# A nanobody against a histidine-containing phosphotransfer protein

A phenylalanine projects from a helix of the target, a histidine-containing phosphotransfer protein from Triticinae, into a cluster of nonpolar side chains on the starting nanobody. All structures and binding outcomes here are computed predictions, and none comes from an assay.

Target sequence: MLQDEGNPDFVANVVMLFCEEGERIIGELAKELDQPCVDYGKVDTFVDQLWGSSLYVGAQRVKNTCIQFHECCQEKSKVGCLKTLDYLRNDFYDLCSMFIP

Starting binder: EVQLVESGGGQVETGGSLRLSCQASGSLSSIFLIAWFRQRPGKEREFVATILIASSLSTYGSSVKGRFTISRDNAKSTVYLQMNSLKPEDTAVYYCYALGIRDKSWGQGTQVTVSS

The predicted pose of the binder on its target:
């Protein structure tokens, strides 16, 4: 756990990196879902990266949304993926506004 | 459990450079991030730099930003800390730290001494 190190500077810096990486991944997800033929394997790969990162920072909302996103990828539901992407954007906005003004 | 072996510490004059290495006992793919911390004489351990393994995104403590660079070599399972423009206040024991999903590991520490 990040907080186990007792270093608030470390925690804040890792959360900042998580937010930067999340913004990039959300952009990639939007790009892939905008393709005429969606590559759900590639979408799921990005979702897995974000899911893993959410565990380190304890971002439970992001984690849960990634699980839902993964299910939509398995069903190959473009509508489901787009809706879940909107939830993910809101999760990230809420989280990152608490740590990065 | 990942084991970390640090190297590259030593003595250097003010304005000099050193490169620290942190070698992990296995593939970096099981590690979420690697970080460097340091402990100055009589001070608490402080954050220096970190790199996310999957993305290579990195960030730095304010006192070293612009002077230190963290990087990695996946083929060698190694993370580097390039320390430039060294100052006497950089004198410390530098520790490598790895965070995985269920565990965390610290290296033994390597001494860096910057003389006036």
């Amino acid at each position: 756990m990040l907080q186990d190190e007792g270093n608030p500077d470390f925690v804040a810096n890792v959360v900042m990196l998580f937010c930067e990486e999340g913004e990039r991944i959300i952009g990639e997800l939007a790009k892939e879902l905008d393709q005429p033929c969606v590559d759900y394997g590639k979408v799921d790969t990005f979702v897995d990266q974000l899911w893993g990162s959410s565990l380190y920072v304890g971002a439970q909302r992001v984690k849960n949304t990634c699980i839902q996103f993964h299910e939509c990828c398995q069903e190959k539901s473009k509508v489901g993926c787009l809706k879940t992407l909107d939830y993910l954007r809101n999760d990230f906005y809420d989280l990152c506004s608490m740590f990065i003004p | 459990e990942v084991q970390l072996v640090e190297s590259g510490g030593g003595q250097v004059e003010t304005g000099g450079s050193l490169r620290l290495s942190c070698q992990a006992s296995g593939s970096l793919s099981s590690i979420f991030l690697i970080a460097w911390f340091r402990q100055r004489p009589g001070k608490e351990r402080e954050f220096v730099a970190t790199i996310l393994i999957a993305s290579s995104l990195s960030t730095y403590g304010s006192s070293v930003k612009g002077r230190f660079t963290i990087s990695r070599d996946n083929a060698k399972s190694t993370v580097y800390l390039q320390m430039n423009s060294l100052k006497p206040e950089d004198t410390a024991v530098y520790y490598c730290y790895a965070l995985g999903i269920r565990d965390k590991s610290w290296g033994q520490g390597t001494q860096v001494t910057v003389s006036s």

Residues are numbered sequentially along each chain, without an antibody numbering scheme, making that phenylalanine Phe10. Each variant mutates the working design, meaning the best binder so far, and is compared with it.

## Around target Glu5 and Phe10

Should valine in place of Tyr97 make the binder worse? Yes, predicted binding is weaker. In the binder's CDR3 loop, Tyr97 hydrogen-bonds to target Glu5 and rests against Glu5 and Phe10. Valine keeps no steady contact, probably because it lacks both the reach and the hydroxyl.

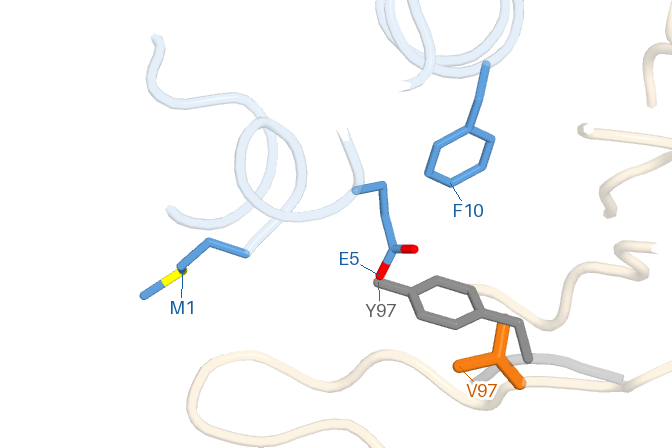
Valine (orange) replaces Tyr97 (gray) near target Met1, Glu5 and Phe10 (blue). These views use one predicted model apiece and draw its polar contacts as dashes; a bond that most other predictions lack is treated as absent in the text.

What do leucine in place of Phe32 and arginine in place of Tyr97 do to affinity? They are predicted to lower it. Leu32, in CDR1, still meets target Tyr56 and adds Gly52. Arg97 forms a salt bridge with target Glu5 but gives up Phe10. Charge pairing may be a poor substitute for ring packing, though either mutation could be responsible.

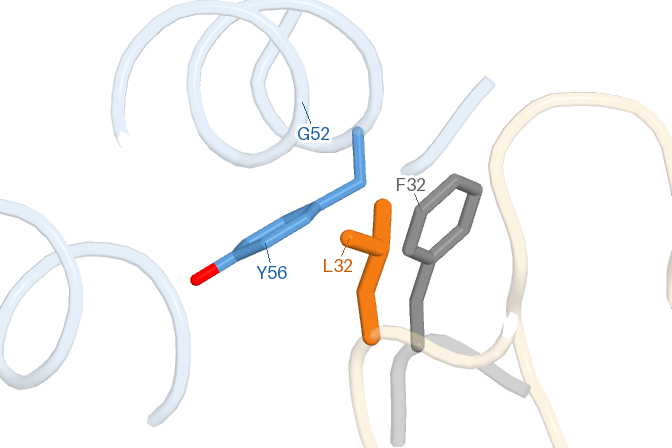
Leucine replaces Phe32 near target Gly52 and Tyr56.

## CDR2 and the helix bearing target Leu17

What is the verdict on lysine in place of Ser55 with isoleucine in place of Ser58? Very unfavorable: much weaker predicted binding. These CDR2 serines only graze target Glu21 and Leu17, respectively. The variant cannot be placed reliably on the target, and such light contacts do not explain why.

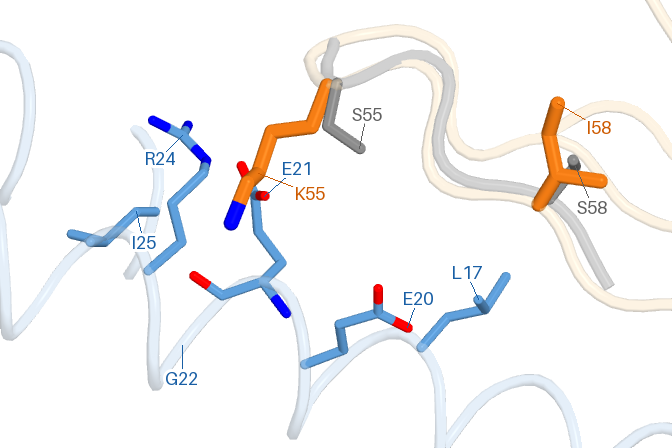
Lysine and isoleucine replace Ser55 and Ser58, overlaid on the working design near target Leu17, Glu21 and Arg24.

Is tyrosine in place of Phe32, with tryptophan in place of Leu52, bad news? Yes, computed binding falls sharply. Phe32 lies against target Tyr56 and Leu52 against target Leu17, whereas the variant has no dependable bound arrangement. Both replacements are larger, so crowding is plausible.

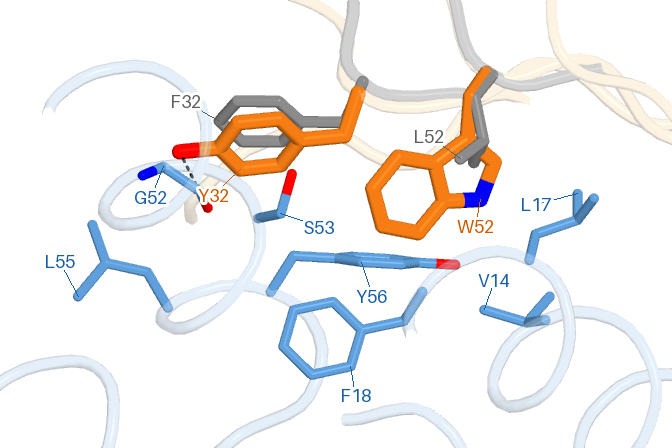
Tyrosine and tryptophan replace Phe32 and Leu52 near target Val14, Leu17 and Tyr56.

Should isoleucine in place of Thr59 be a priority? No, predicted binding drops steeply. Thr59 in CDR2 hydrogen-bonds to target Asn13 and touches Asn13 and Leu17. Isoleucine yields no convincing complex, suggesting that this spot needs threonine's hydroxyl, its smaller size, or both.

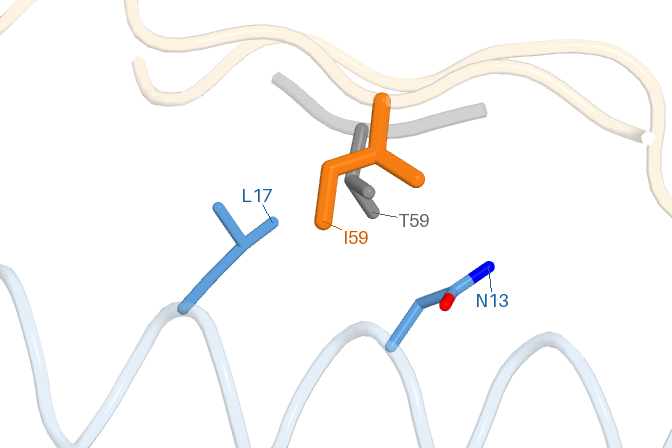
Isoleucine replaces Thr59 near target Asn13 and Leu17.

## Around target Val14 and Tyr56

Would glutamate in place of Phe32 with serine in place of Ile101 bind better or worse? Neither; the prediction is about the same. Glu32 meets target Gly52 and Tyr56, while position 101 in CDR3 trades a faint touch on target Tyr56 for contact with Leu55. Binder Trp106 gains a hydrogen bond to target Glu5 and binder Leu57 loses target Glu21, so gains and losses may cancel. The starting design stays.

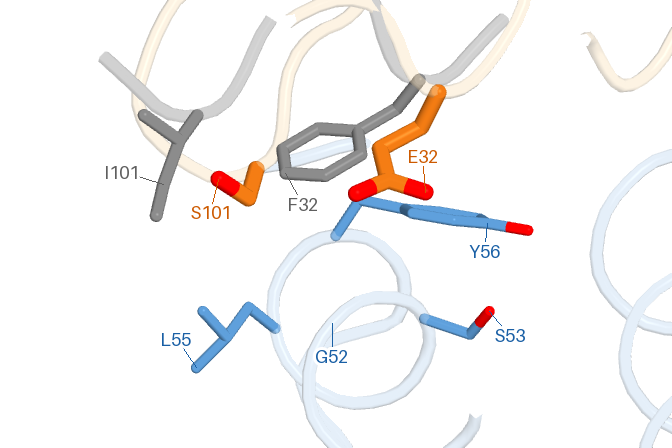
Glutamate and serine replace Phe32 and Ile101 near target Gly52, Leu55 and Tyr56.

Should valine in place of Leu33 weaken binding? No, it is expected to bind better, and Val33 enters the working design. Either side chain at this CDR1 position touches target Phe10 and Val14. With valine, however, binder Phe32 also reaches Val14 and binder Leu99 reaches Phe10. The shorter side chain may let its neighbors settle closer.

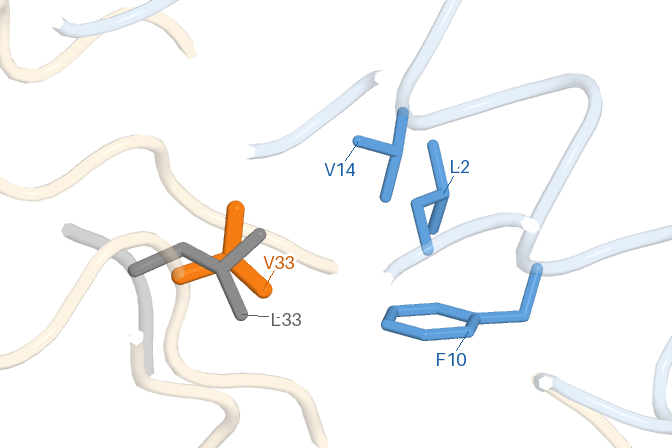
Valine replaces Leu33 near target Leu2, Phe10 and Val14.

What happens to affinity with tyrosine in place of Phe32 and proline in place of Leu52? It is predicted to fall greatly. Phe32 now contacts target Val14, Ser53, Tyr56 and Val57, whereas Tyr32 meets only Leu55 and Tyr56. Pro52 keeps target Leu17 but trades Glu21 for Tyr56. The added hydroxyl may displace the ring, or proline may distort CDR2.

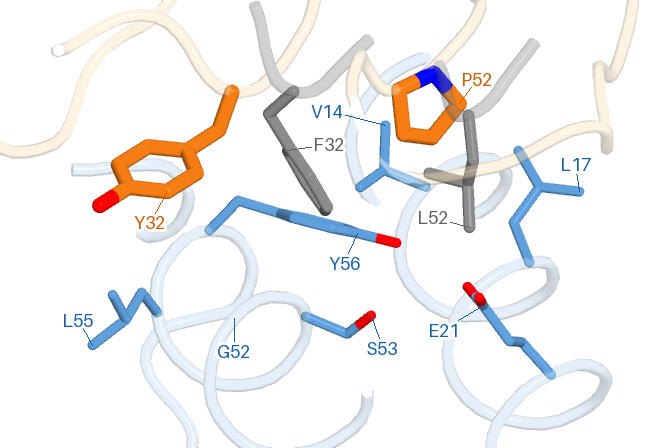
Tyrosine and proline replace Phe32 and Leu52 near target Val14, Leu17 and Tyr56.

What is the verdict on leucine in place of Ile101 with lysine in place of Arg102? Favorable: predicted binding strengthens, and both join the working design. Leu101 keeps target Tyr56 and adds Leu55, while neither residue at 102 makes steady contact. Leucine's different branching plausibly suits this nonpolar patch, but the pair shares the credit.

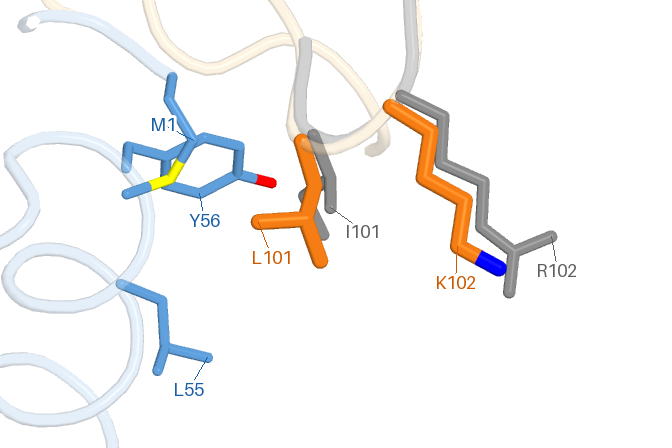
Leucine and lysine replace Ile101 and Arg102, shown with target Met1, Leu55 and Tyr56.

## CDR3 and the start of the target chain

Is leucine in place of Ser29, with aspartate in place of Leu99, bad news? Yes, modelled binding weakens. Position 29 in CDR1 has no lasting contact either way. Leu99 nestles against target Leu2, Glu5 and Phe10, which Asp99 abandons for a hydrogen bond to Tyr56. Binder Phe32 and Val33 also lose target Val14.

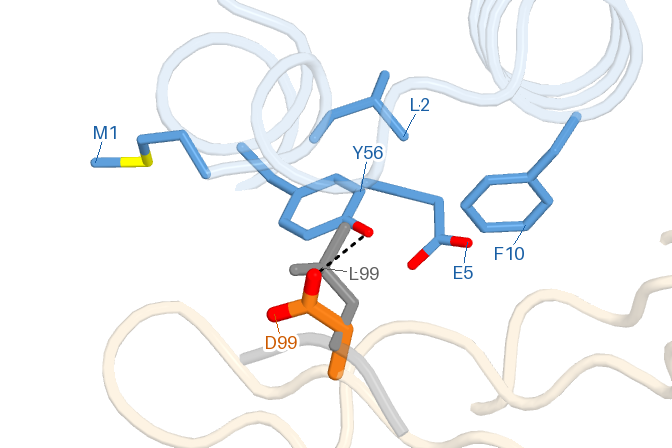
Aspartate replaces Leu99 near target Leu2, Glu5, Phe10 and Tyr56.

Does arginine in place of Leu57 with phenylalanine in place of Leu99 deserve priority? Not particularly; predicted binding is about level, and neither is kept. Arg57 in CDR2 retains target Glu20 and Glu21, forming a salt bridge with the latter, but nearby target Arg24 may repel it. Phe99 preserves leucine's contacts and adds target Met1, suggesting room for a ring.

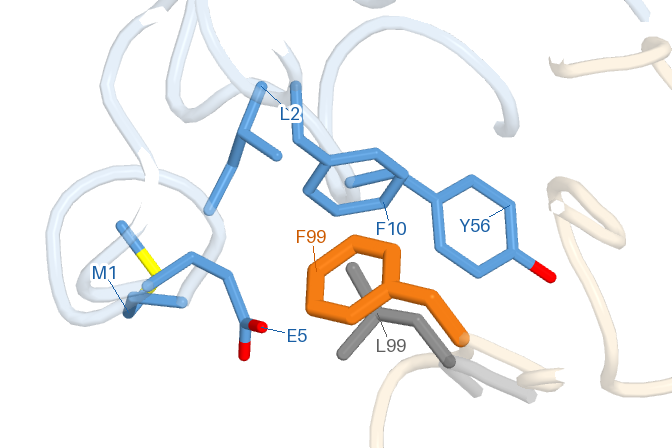
Phenylalanine replaces Leu99 near target Met1, Leu2, Glu5 and Phe10.

Would aspartate in place of Leu99, on its own, bind better or worse? Worse, the prediction says. It again leaves target Leu2, Glu5 and Phe10 to hydrogen-bond with Tyr56, so this mutation suffices for a loss. A short, negative side chain probably fits poorly among nonpolar groups and beside a glutamate.

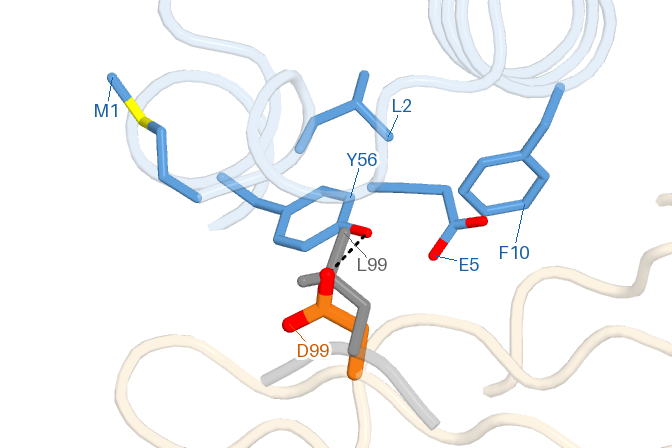
Aspartate alone replaces Leu99 near target Leu2, Glu5, Phe10 and Tyr56.

## CDR1 and CDR2 across the helical face

Should leucine in place of Val33 with isoleucine in place of Leu101 bind worse? Yes, restoring these original residues lowers predicted binding. Leu33 still touches target Phe10 and Val14, but Ile101 loses target Leu55, and binder Phe47 loses target Asp9. Lys102 remains, so it does not sustain the working design's advantage alone.

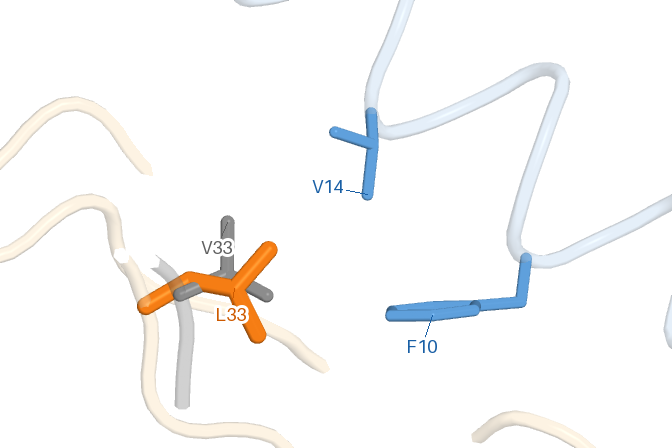
Leucine replaces Val33 near target Phe10 and Val14.

What does aspartate in place of Leu52 do to affinity? It lowers predicted affinity. Leucine sits against target Leu17, while aspartate merely brushes Leu17 and Tyr56. Binder Phe32 also loses target Val14, Ser53 and Val57, suggesting that nonpolar packing at 52 helps seat the neighboring loop.

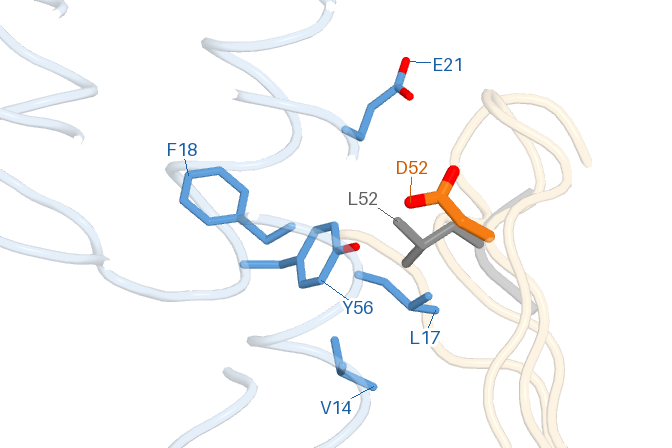
Aspartate replaces Leu52 near target Val14, Leu17 and Tyr56.

What is the verdict on leucine in place of Ser29 alone? Indifferent: computed binding shows no real change, and serine stays. Neither side chain steadily engages the target, which supports attributing the earlier paired loss to Asp99.

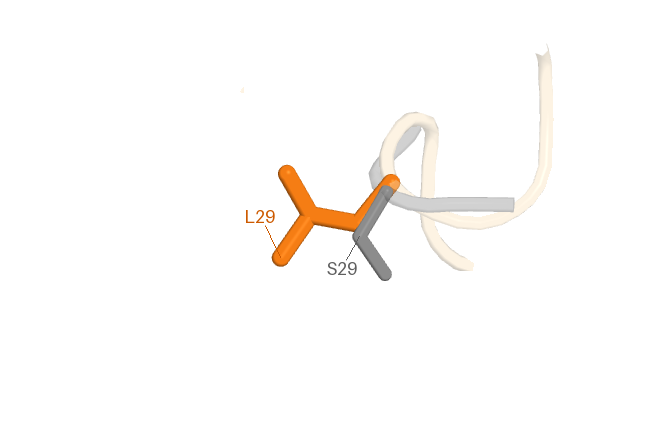
Leucine replaces Ser29, with no target residue close enough to draw.

Is valine in place of Ala35 bad news? Yes, predicted binding is far weaker. Ala35 in CDR1 touches target Phe10, and with valine no trustworthy complex emerges. The extra methyl groups probably take up space that the ring needs.

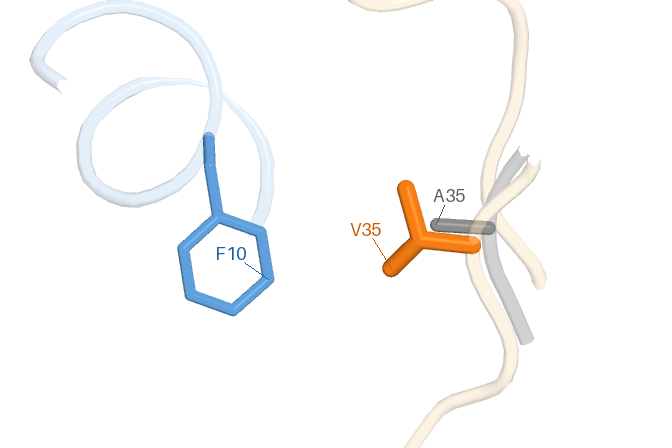
Valine replaces Ala35 beside target Phe10.

Should histidine in place of Phe32 with lysine in place of Leu52 be prioritized? No, expected binding plunges. The original residues cover a largely nonpolar surface including target Val14, Leu17, Tyr56 and Val57. More polar replacements may suit it poorly, although the variant's placement is too uncertain to reveal new contacts.

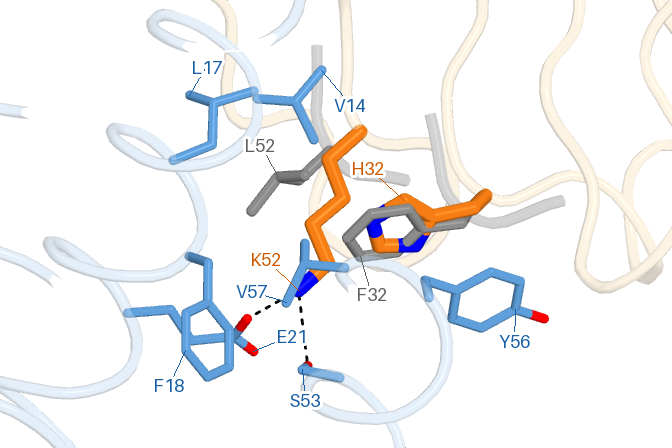
Histidine and lysine replace Phe32 and Leu52 near target Val14, Leu17, Tyr56 and Val57.

Would isoleucine in place of Thr59 with histidine in place of Leu99 bind better or worse? Far worse, by prediction. The pair removes the hydroxyl that bonds to target Asn13 and the leucine beside target Phe10, leaving no credible bound structure. Ile59 alone already gives a large loss, so histidine's share is unknown.

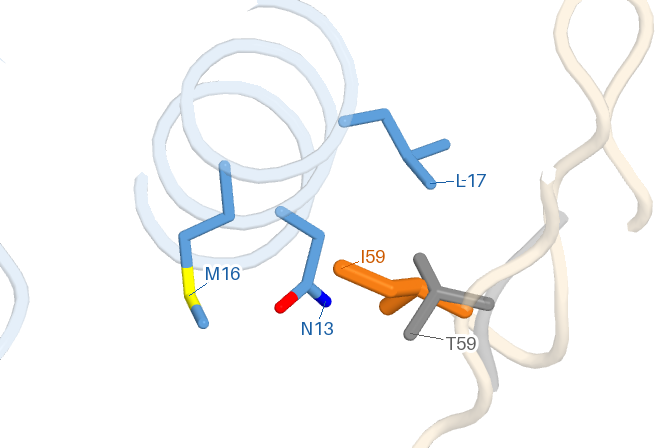
Isoleucine replaces Thr59 near target Asn13, Met16 and Leu17.

## The whole interface

The best design carries valine in place of Leu33, leucine in place of Ile101 and lysine in place of Arg102. It is predicted to bind better than the starting nanobody, with moderate confidence in the modelled interface.

Final binder: EVQLVESGGGQVETGGSLRLSCQASGSLSSIFVIAWFRQRPGKEREFVATILIASSLSTYGSSVKGRFTISRDNAKSTVYLQMNSLKPEDTAVYYCYALGLKDKSWGQGTQVTVSS

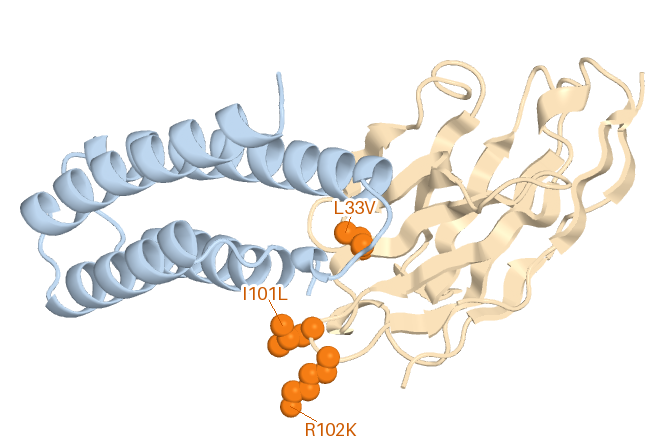
The final complex shows the target in pale blue and the binder in pale orange, with Val33, Leu101 and Lys102 as orange spheres.

The predictions favor a close-fitting nonpolar cradle for target Phe10, built from binder Val33, Ala35, Tyr97 and Leu99 with framework residues Phe37 and Phe47. Size matters here: valine is favored over leucine at 33, and alanine strongly over valine at 35. Nonpolar contact continues with Leu52 on target Leu17, Phe32 between target Val14 and Tyr56, and Leu101 on target Leu55 and Tyr56, though the gain with Leu101 appears only alongside Lys102.

The favored polar contacts are hydrogen bonds from Thr59 to target Asn13 and from Tyr97 to target Glu5, which also forms a salt bridge with binder Lys104.

The predictions argue against aspartate at binder positions 52 and 99, isoleucine at 59, added bulk at 35 and removal of the tyrosine at 97. Every variant that replaces Leu52 fares worse. Position 32 is less settled, since it changes only in pairs and one of those pairs is tolerated.